Designing a nanobody against a Phyllobacterium carrier domain

The starting design is a nanobody modelled against a largely helical site on a carrier domain-containing protein from Phyllobacterium. Every structure and binding effect described here is computed, not measured.

Target: MNRQQVREKIIEAYQEVISTSKSLAKVDLTDDTKLFESGLDSLGFAILFAKLHDDLGWDPFSLTEAPFEPETFGDFVAFYADNQP

Starting nanobody: QVQLQESGGGLVQAGGSLRLSCTVSGRTSDVFALGWFRQAAGKGREFVAAMDIVNGRTYHTDSVKGRFTISKDSAKNTMYLQMNSLKPEDTAVYYCAHIDRPFVNLRSPGNFNWGQGTQVTVSS

The two are predicted to dock like this:
Amino acid sequence: MNRQQVREKIIEAYQEVISTSKSLAKVDLTDDTKLFESGLDSLGFAILFAKLHDDLGWDPFSLTEAPFEPETFGDFVAFYADNQP
Amino acid sequence: QVQLQESGGGLVQAGGSLRLSCTVSGRTSDVFALGWFRQAAGKGREFVAAMDIVNGRTYHTDSVKGRFTISKDSAKNTMYLQMNSLKPEDTAVYYCAHIDRPFVNLRSPGNFNWGQGTQVTVSS
């Protein structure tokens, strides 16, 4: 998948996860959006990772030993796009 | 190390109810959240519901909202999934999962504190 296709899949999954709880606050994601300001909490991120694995059939966490410490949504997209099977 | 054991599955008619249990043992102080996932035959494992153990917030996928309720009994170290108004589409193996950090892969078998699963079958 190219980066834009990965980005679109992440946004779709994000919107589904935001809908799982009224305690989560949807925001418009840009590459500069800080993940801690994305409206997701720690459990919301765990659900997002599980959802993305199901939707994509893979995840980058099992494909690389590189540290995953993204600060922004752009970093998150890049991590997925750069660590595909 | 945290151990998880699911129970309460079975055969039920459409419109019926079941309550699943997930009993947690081992180092329970490390538990941040617990979740329910399900896997229908020939499909991937999908998110159903989860609870943050610390703040009590609950999360439900759209297809189960209003029908399934997640709860806990802290004295028994047990999480419950009350499933009402069951549909044939709810037929699956249901798994309890330990969620300790946002970057833990909840689908990885064997290494991520999944239970053995409990079969739920909803007949039409």

Numbering runs sequentially along each chain, without an antibody scheme. The binder's Phe32, Ala33, Ala50, Tyr59 and Ile99 gather around target Leu43, while Arg57 and Tyr59 make polar contacts with target Asp41. Framework residues meet the target's Ser19, Thr20, Ile47 and Ala50, and CDR3 reaches its Phe45, Phe49 and Phe68. Mutations are always in the binder, and each trial is made from and compared with the best design so far.

1. What happens on changing serine 108 to aspartate? This CDR3 serine has no lasting contact with the target. Result: a predicted loss. The variant cannot be placed reliably, and the original contacts do not explain why.

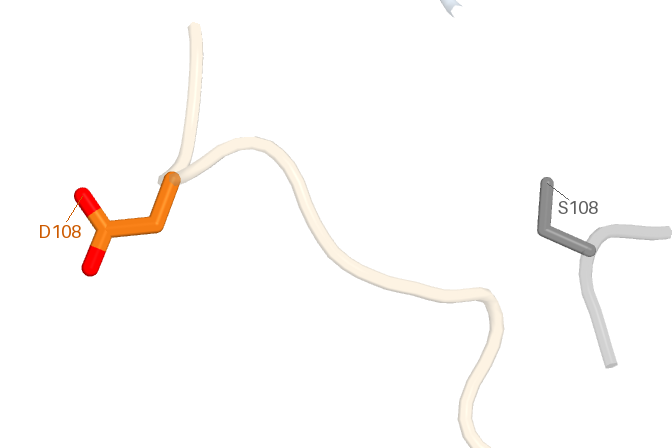
Serine 108 to aspartate is overlaid on the earlier pose, with the old side chain gray and the new orange; target residues, blue in these close-ups, are too distant to appear. Throughout, dashed lines are the polar contacts of just the one model drawn; a bond that most other predictions lack is treated as absent in the text.

2. How about methionine 51 to valine? In CDR2, the methionine only grazes target Leu43. Result: the variant is a poorer predicted binder. Its placement is uncertain; a shorter, branched side chain may support the base of CDR2 less well.

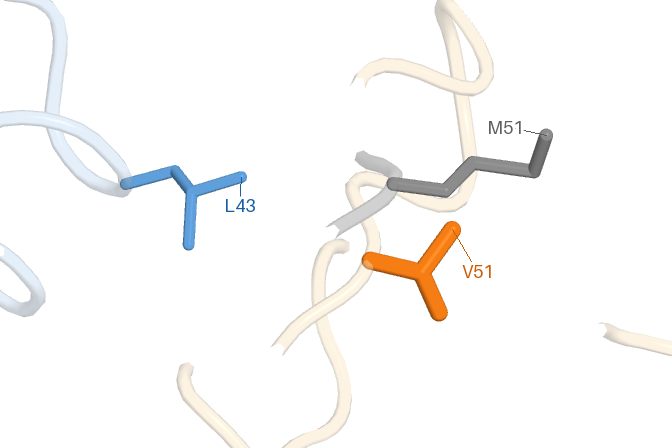
Methionine 51 to valine is shown with target Leu43.

3. What follows from alanine 50 to valine with aspartate 52 to glutamate? Both are in CDR2, where the alanine rests against target Leu43 and the aspartate brushes it. Result: a large predicted loss. No dependable pose emerges. Both side chains grow and may crowd the leucine, though their effects cannot be separated.

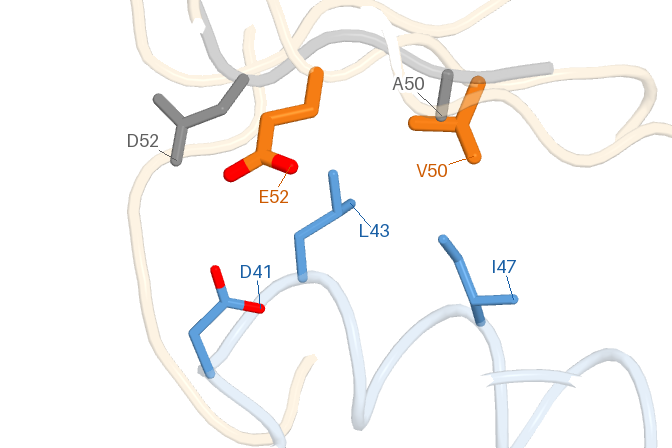
Alanine 50 to valine and aspartate 52 to glutamate appear with target Asp41, Leu43 and Ile47.

4. Suppose we combine aspartate 52 to valine with phenylalanine 103 to tyrosine? The aspartate skims target Leu43, and the CDR3 phenylalanine lies against target Phe68. Result: this pair underperforms badly in silico. The complex is left uncertain. Branching at 52 or a hydroxyl in a nonpolar patch could be responsible.

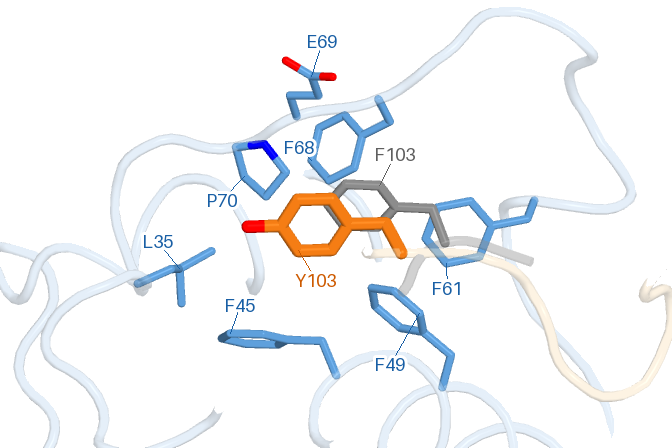
Phenylalanine 103 to tyrosine is shown near target residues including Phe45, Phe49, Phe61 and Phe68.

5. What of phenylalanine 32 to tyrosine with tyrosine 59 to asparagine? Phe32, in CDR1, contacts target Ser42 and Leu43. Tyr59, in CDR2, touches the target's Thr20, Ser21, Leu24, Leu43 and Ile47 and hydrogen-bonds to its Asp41. Result: the variant is expected to be a weaker binder. It has no reliable pose. Asparagine probably cannot fill the ring's space, although the added hydroxyl at 32 may also matter.

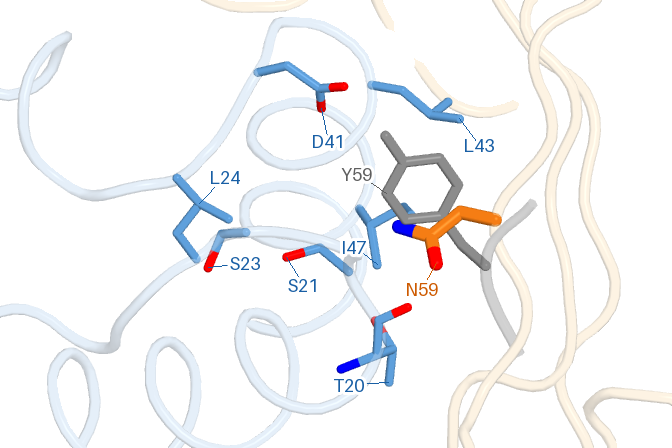
Tyrosine 59 to asparagine appears with target residues including Thr20, Leu24, Asp41 and Leu43.

6. Where do asparagine 55 to aspartate and isoleucine 99 to valine lead? The CDR2 asparagine makes no persistent contact, while the CDR3 isoleucine presses on target Leu43 and Ala46. Result: a predicted gain, and both mutations are kept. Asp55 stays clear of the target, and Val99 just reaches target Ala46. The binder's Tyr59, Phe103 and Leu106 gain packing against target Asp41, Ala46 and Pro70 respectively, while its Pro102 eases off target Ser42 and Phe45. The smaller valine may let CDR3 resettle, but neither mutation is tested alone.

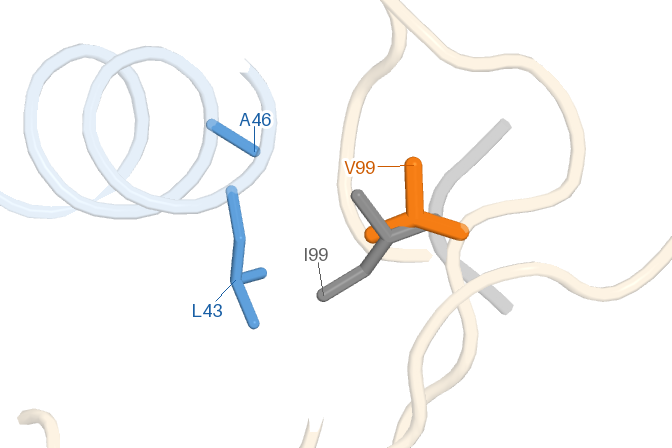
Isoleucine 99 to valine is shown with target Leu43 and Ala46.

7. What comes of tyrosine 59 to glutamate with glycine 110 to leucine? The tyrosine packs and hydrogen-bonds at target Asp41, and the CDR3 glycine lightly touches target Ala46 and Phe49. Result: the design is a much poorer predicted binder. Its position is unresolved. Glutamate could repel that aspartate, and leucine may not fit where glycine did.

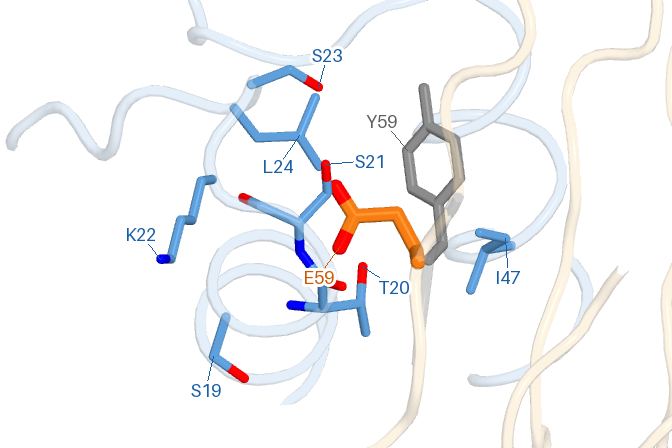
Tyrosine 59 to glutamate is overlaid on the earlier pose near target Thr20, Ser21, Leu24 and Ile47.

8. How do aspartate 52 to serine and proline 102 to glycine fare? The aspartate brushes target Leu43, and the CDR3 proline now only grazes target Ser42. Result: predicted binding is essentially unchanged, and neither is adopted. Ser52 keeps the light touch, while Gly102 has no lasting contact. Both original side chains may contribute little here.

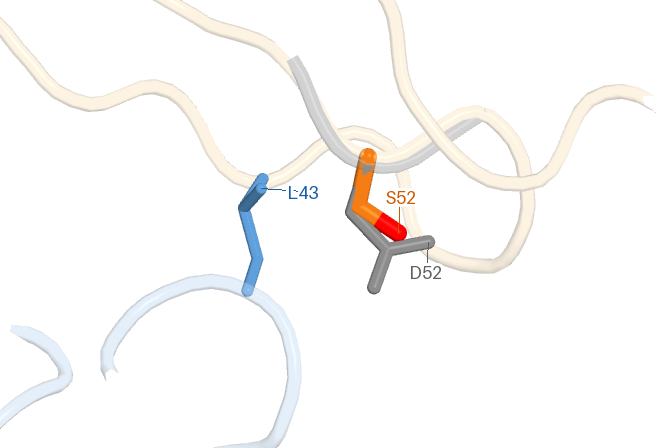
Aspartate 52 to serine appears beside target Leu43.

9. What about alanine 50 to tryptophan with arginine 107 to methionine? The alanine sits against target Leu43, and the CDR3 arginine forms a salt bridge with target Glu69. Result: the variant is expected to be a far weaker binder. No trustworthy pose is found. Bulk at 50 is again suspect, but methionine also cannot form a salt bridge.

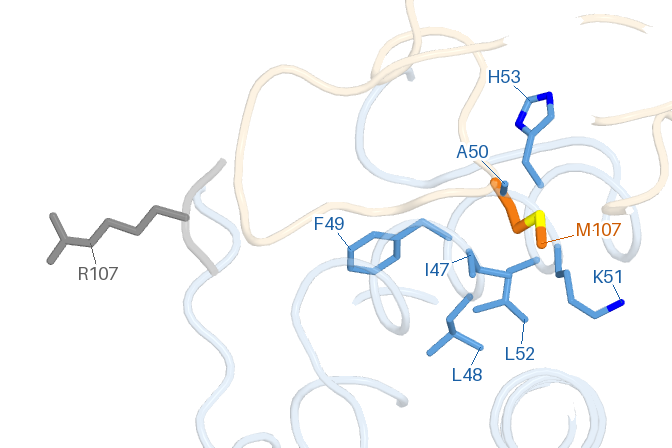
Arginine 107 to methionine is overlaid on the earlier pose near target Phe49, Ala50 and His53.

10. What does serine 108 to aspartate do in the current design? The serine still makes no regular target contact. Result: the predicted loss is large. Placement is again uncertain. Since the contacts offer no explanation in either background, an effect on the shape of CDR3 is only a guess.

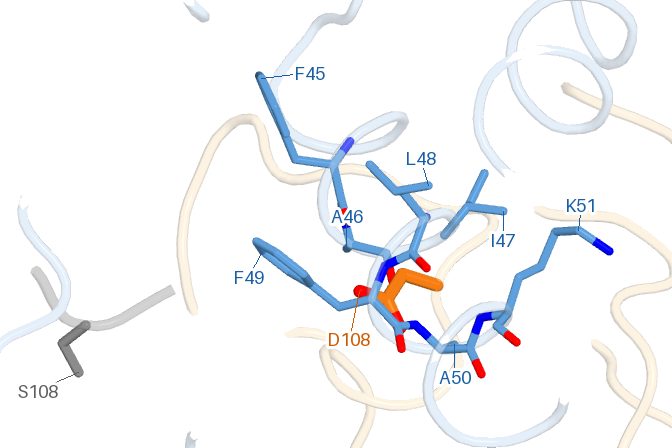
Serine 108 to aspartate is overlaid on the earlier pose near target Phe45, Ala46 and Phe49.

11. And tyrosine 59 to tryptophan, on its own? The tyrosine contacts target Ser21, Leu24, Leu43 and Ile47 and hydrogen-bonds to target Asp41. Result: the variant underperforms heavily in silico. It cannot be positioned with confidence. Aromatic character is apparently not enough: like asparagine and glutamate, tryptophan lacks tyrosine's particular shape and hydroxyl.

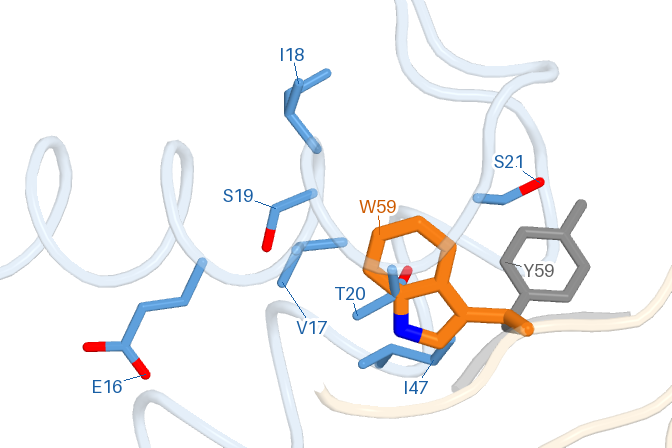
Tyrosine 59 to tryptophan is overlaid on the earlier pose near target Ser19, Thr20, Ser21 and Ile47.

12. What happens with valine 99 to isoleucine and phenylalanine 112 to tyrosine? The valine skims target Ala46, and the CDR3 phenylalanine rests on target Ala46 and Ile47. Result: a poorer predicted binder. The pose changes, with Ile99 meeting target Leu43 and Tyr112 only brushing target Ala46. Extra bulk at 99 or a hydroxyl facing nonpolar surface might cause the shift.

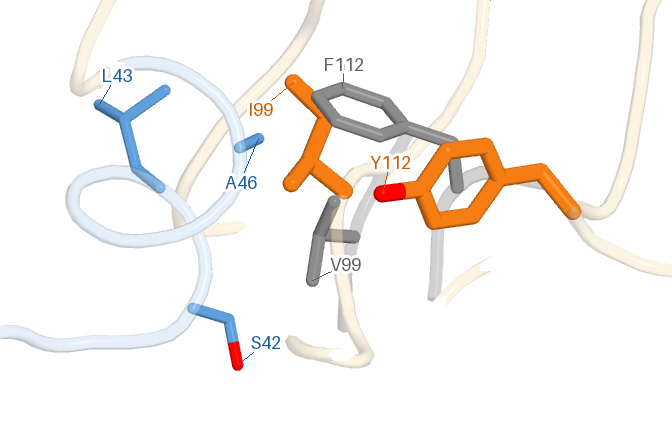
Phenylalanine 112 to tyrosine and valine 99 to isoleucine appear with target Ser42, Leu43 and Ala46, the old binder overlaid on the new pose.

13. What is the effect of leucine 106 to serine? This CDR3 leucine lies against target Phe68 and Pro70. Result: the variant outperforms the best design so far in silico, and the serine is kept. Ser106 still touches target Phe68 and now hydrogen-bonds to its backbone. A small polar side chain may suit this loop's exposed backbone better.

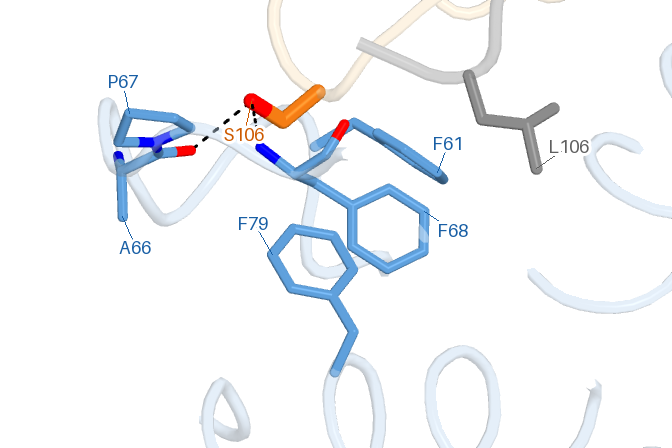
Leucine 106 to serine appears near target Phe61, Pro67 and Phe68, the old binder overlaid on the new pose.

14. How about phenylalanine 103 to leucine with phenylalanine 112 to tryptophan? Phe103 now contacts target Phe45, and Phe112 contacts target Ala46 and Ile47. Result: this design is expected to be a stronger binder, and both mutations carry forward. Leu103 settles on target Ala46 and Phe49. Trp112 lies against target Leu43 and Ala46 and hydrogen-bonds to the latter's backbone, while binder Pro109 leaves target Phe49. Tryptophan's broad ring and hydrogen-bond donor may suit this helix, but the credit belongs to the pair.

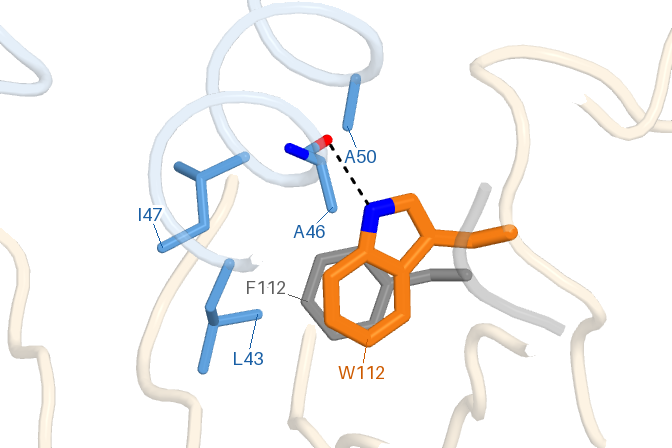
Phenylalanine 112 to tryptophan is shown with target Leu43, Ala46, Ile47 and Ala50.

15. What follows from tyrosine 59 to glutamate with serine 106 to leucine? The tyrosine retains its contacts around target Asp41, whereas the serine now only grazes target Phe61. Result: a steep predicted loss. No credible pose remains. Charge repulsion and lost packing at 59 are plausible causes, though the pair also undoes the serine substitution.

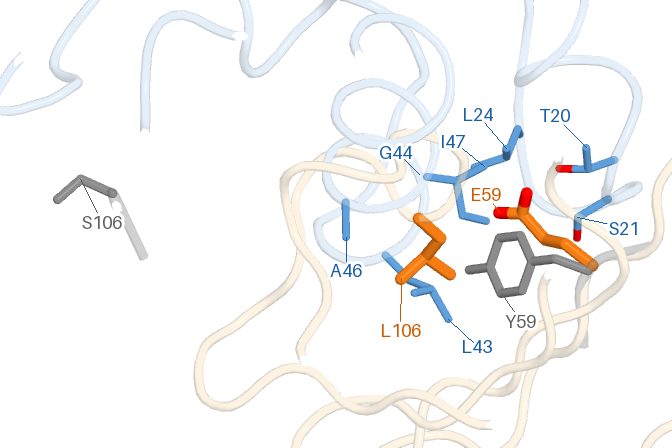
Tyrosine 59 to glutamate and serine 106 to leucine are overlaid on the earlier pose near target Thr20, Leu24, Leu43 and Ile47.

16. What of phenylalanine 32 to isoleucine with arginine 57 to asparagine? The phenylalanine covers target Ser42 and Leu43, and the CDR2 arginine forms a salt bridge with target Asp41. Result: the variant underperforms in silico. Ile32 merely brushes target Ser42, Asn57 just reaches target Ser23, and binder Tyr59 loses its packing against target Asp41. Reduced nonpolar cover, the missing salt bridge or both could be responsible.

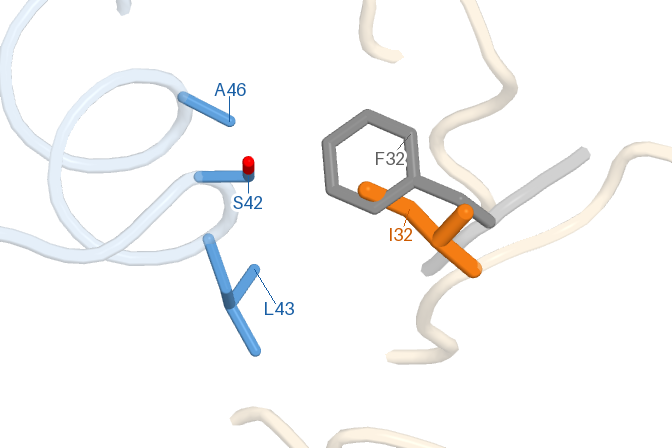
Phenylalanine 32 to isoleucine appears with target Ser42, Leu43 and Ala46.

The best design overall comes from trial 14 and carries Asp55, Val99, Leu103, Ser106 and Trp112. It is a far better predicted binder than the start, with a confidently modelled interface.

Final nanobody: QVQLQESGGGLVQAGGSLRLSCTVSGRTSDVFALGWFRQAAGKGREFVAAMDIVDGRTYHTDSVKGRFTISKDSAKNTMYLQMNSLKPEDTAVYYCAHVDRPLVNSRSPGNWNWGQGTQVTVSS

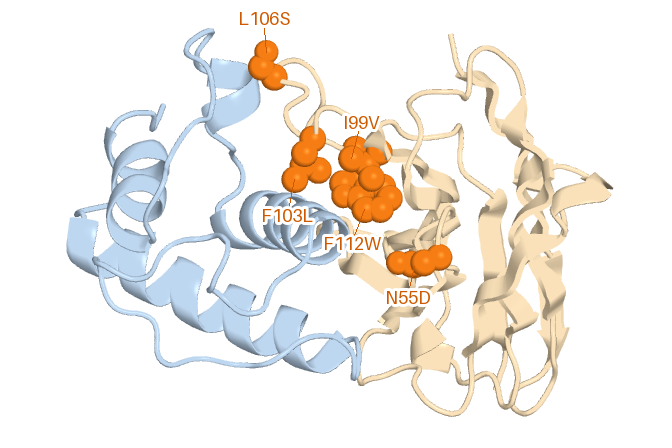
The final complex shows the target in pale blue and the binder in pale orange, with side chains that differ from the start as orange spheres.

What does this target want? The predictions favor nonpolar cover for its Leu43, Ala46, Ile47 and Phe49, supplied by the binder's Phe32, Ala33, Phe47, Ala50, Val99, Leu103 and Trp112. They favor tyrosine at binder position 59, which both packs and hydrogen-bonds to target Asp41, with a positive Arg57 alongside, and serine over leucine at 106.

Other contacts in the final model are not tested individually. The binder's His60, Asp62 and Lys65 hydrogen-bond to the target's Ser19 and Thr20 segment, its Val104 meets target Phe61 and Phe68, its Arg107 pairs with target Glu65, and its Gly110 backbone bonds to target Ala50 and Asp59.

The predictions argue against tryptophan at binder position 59, valine at 51 and aspartate at 108. With less certainty, because the mutations come in pairs, they also disfavor asparagine or glutamate at 59, added bulk at 50 or 110, tyrosine at 103 or 112, and giving up Phe32 or either of the salt-bridging arginines.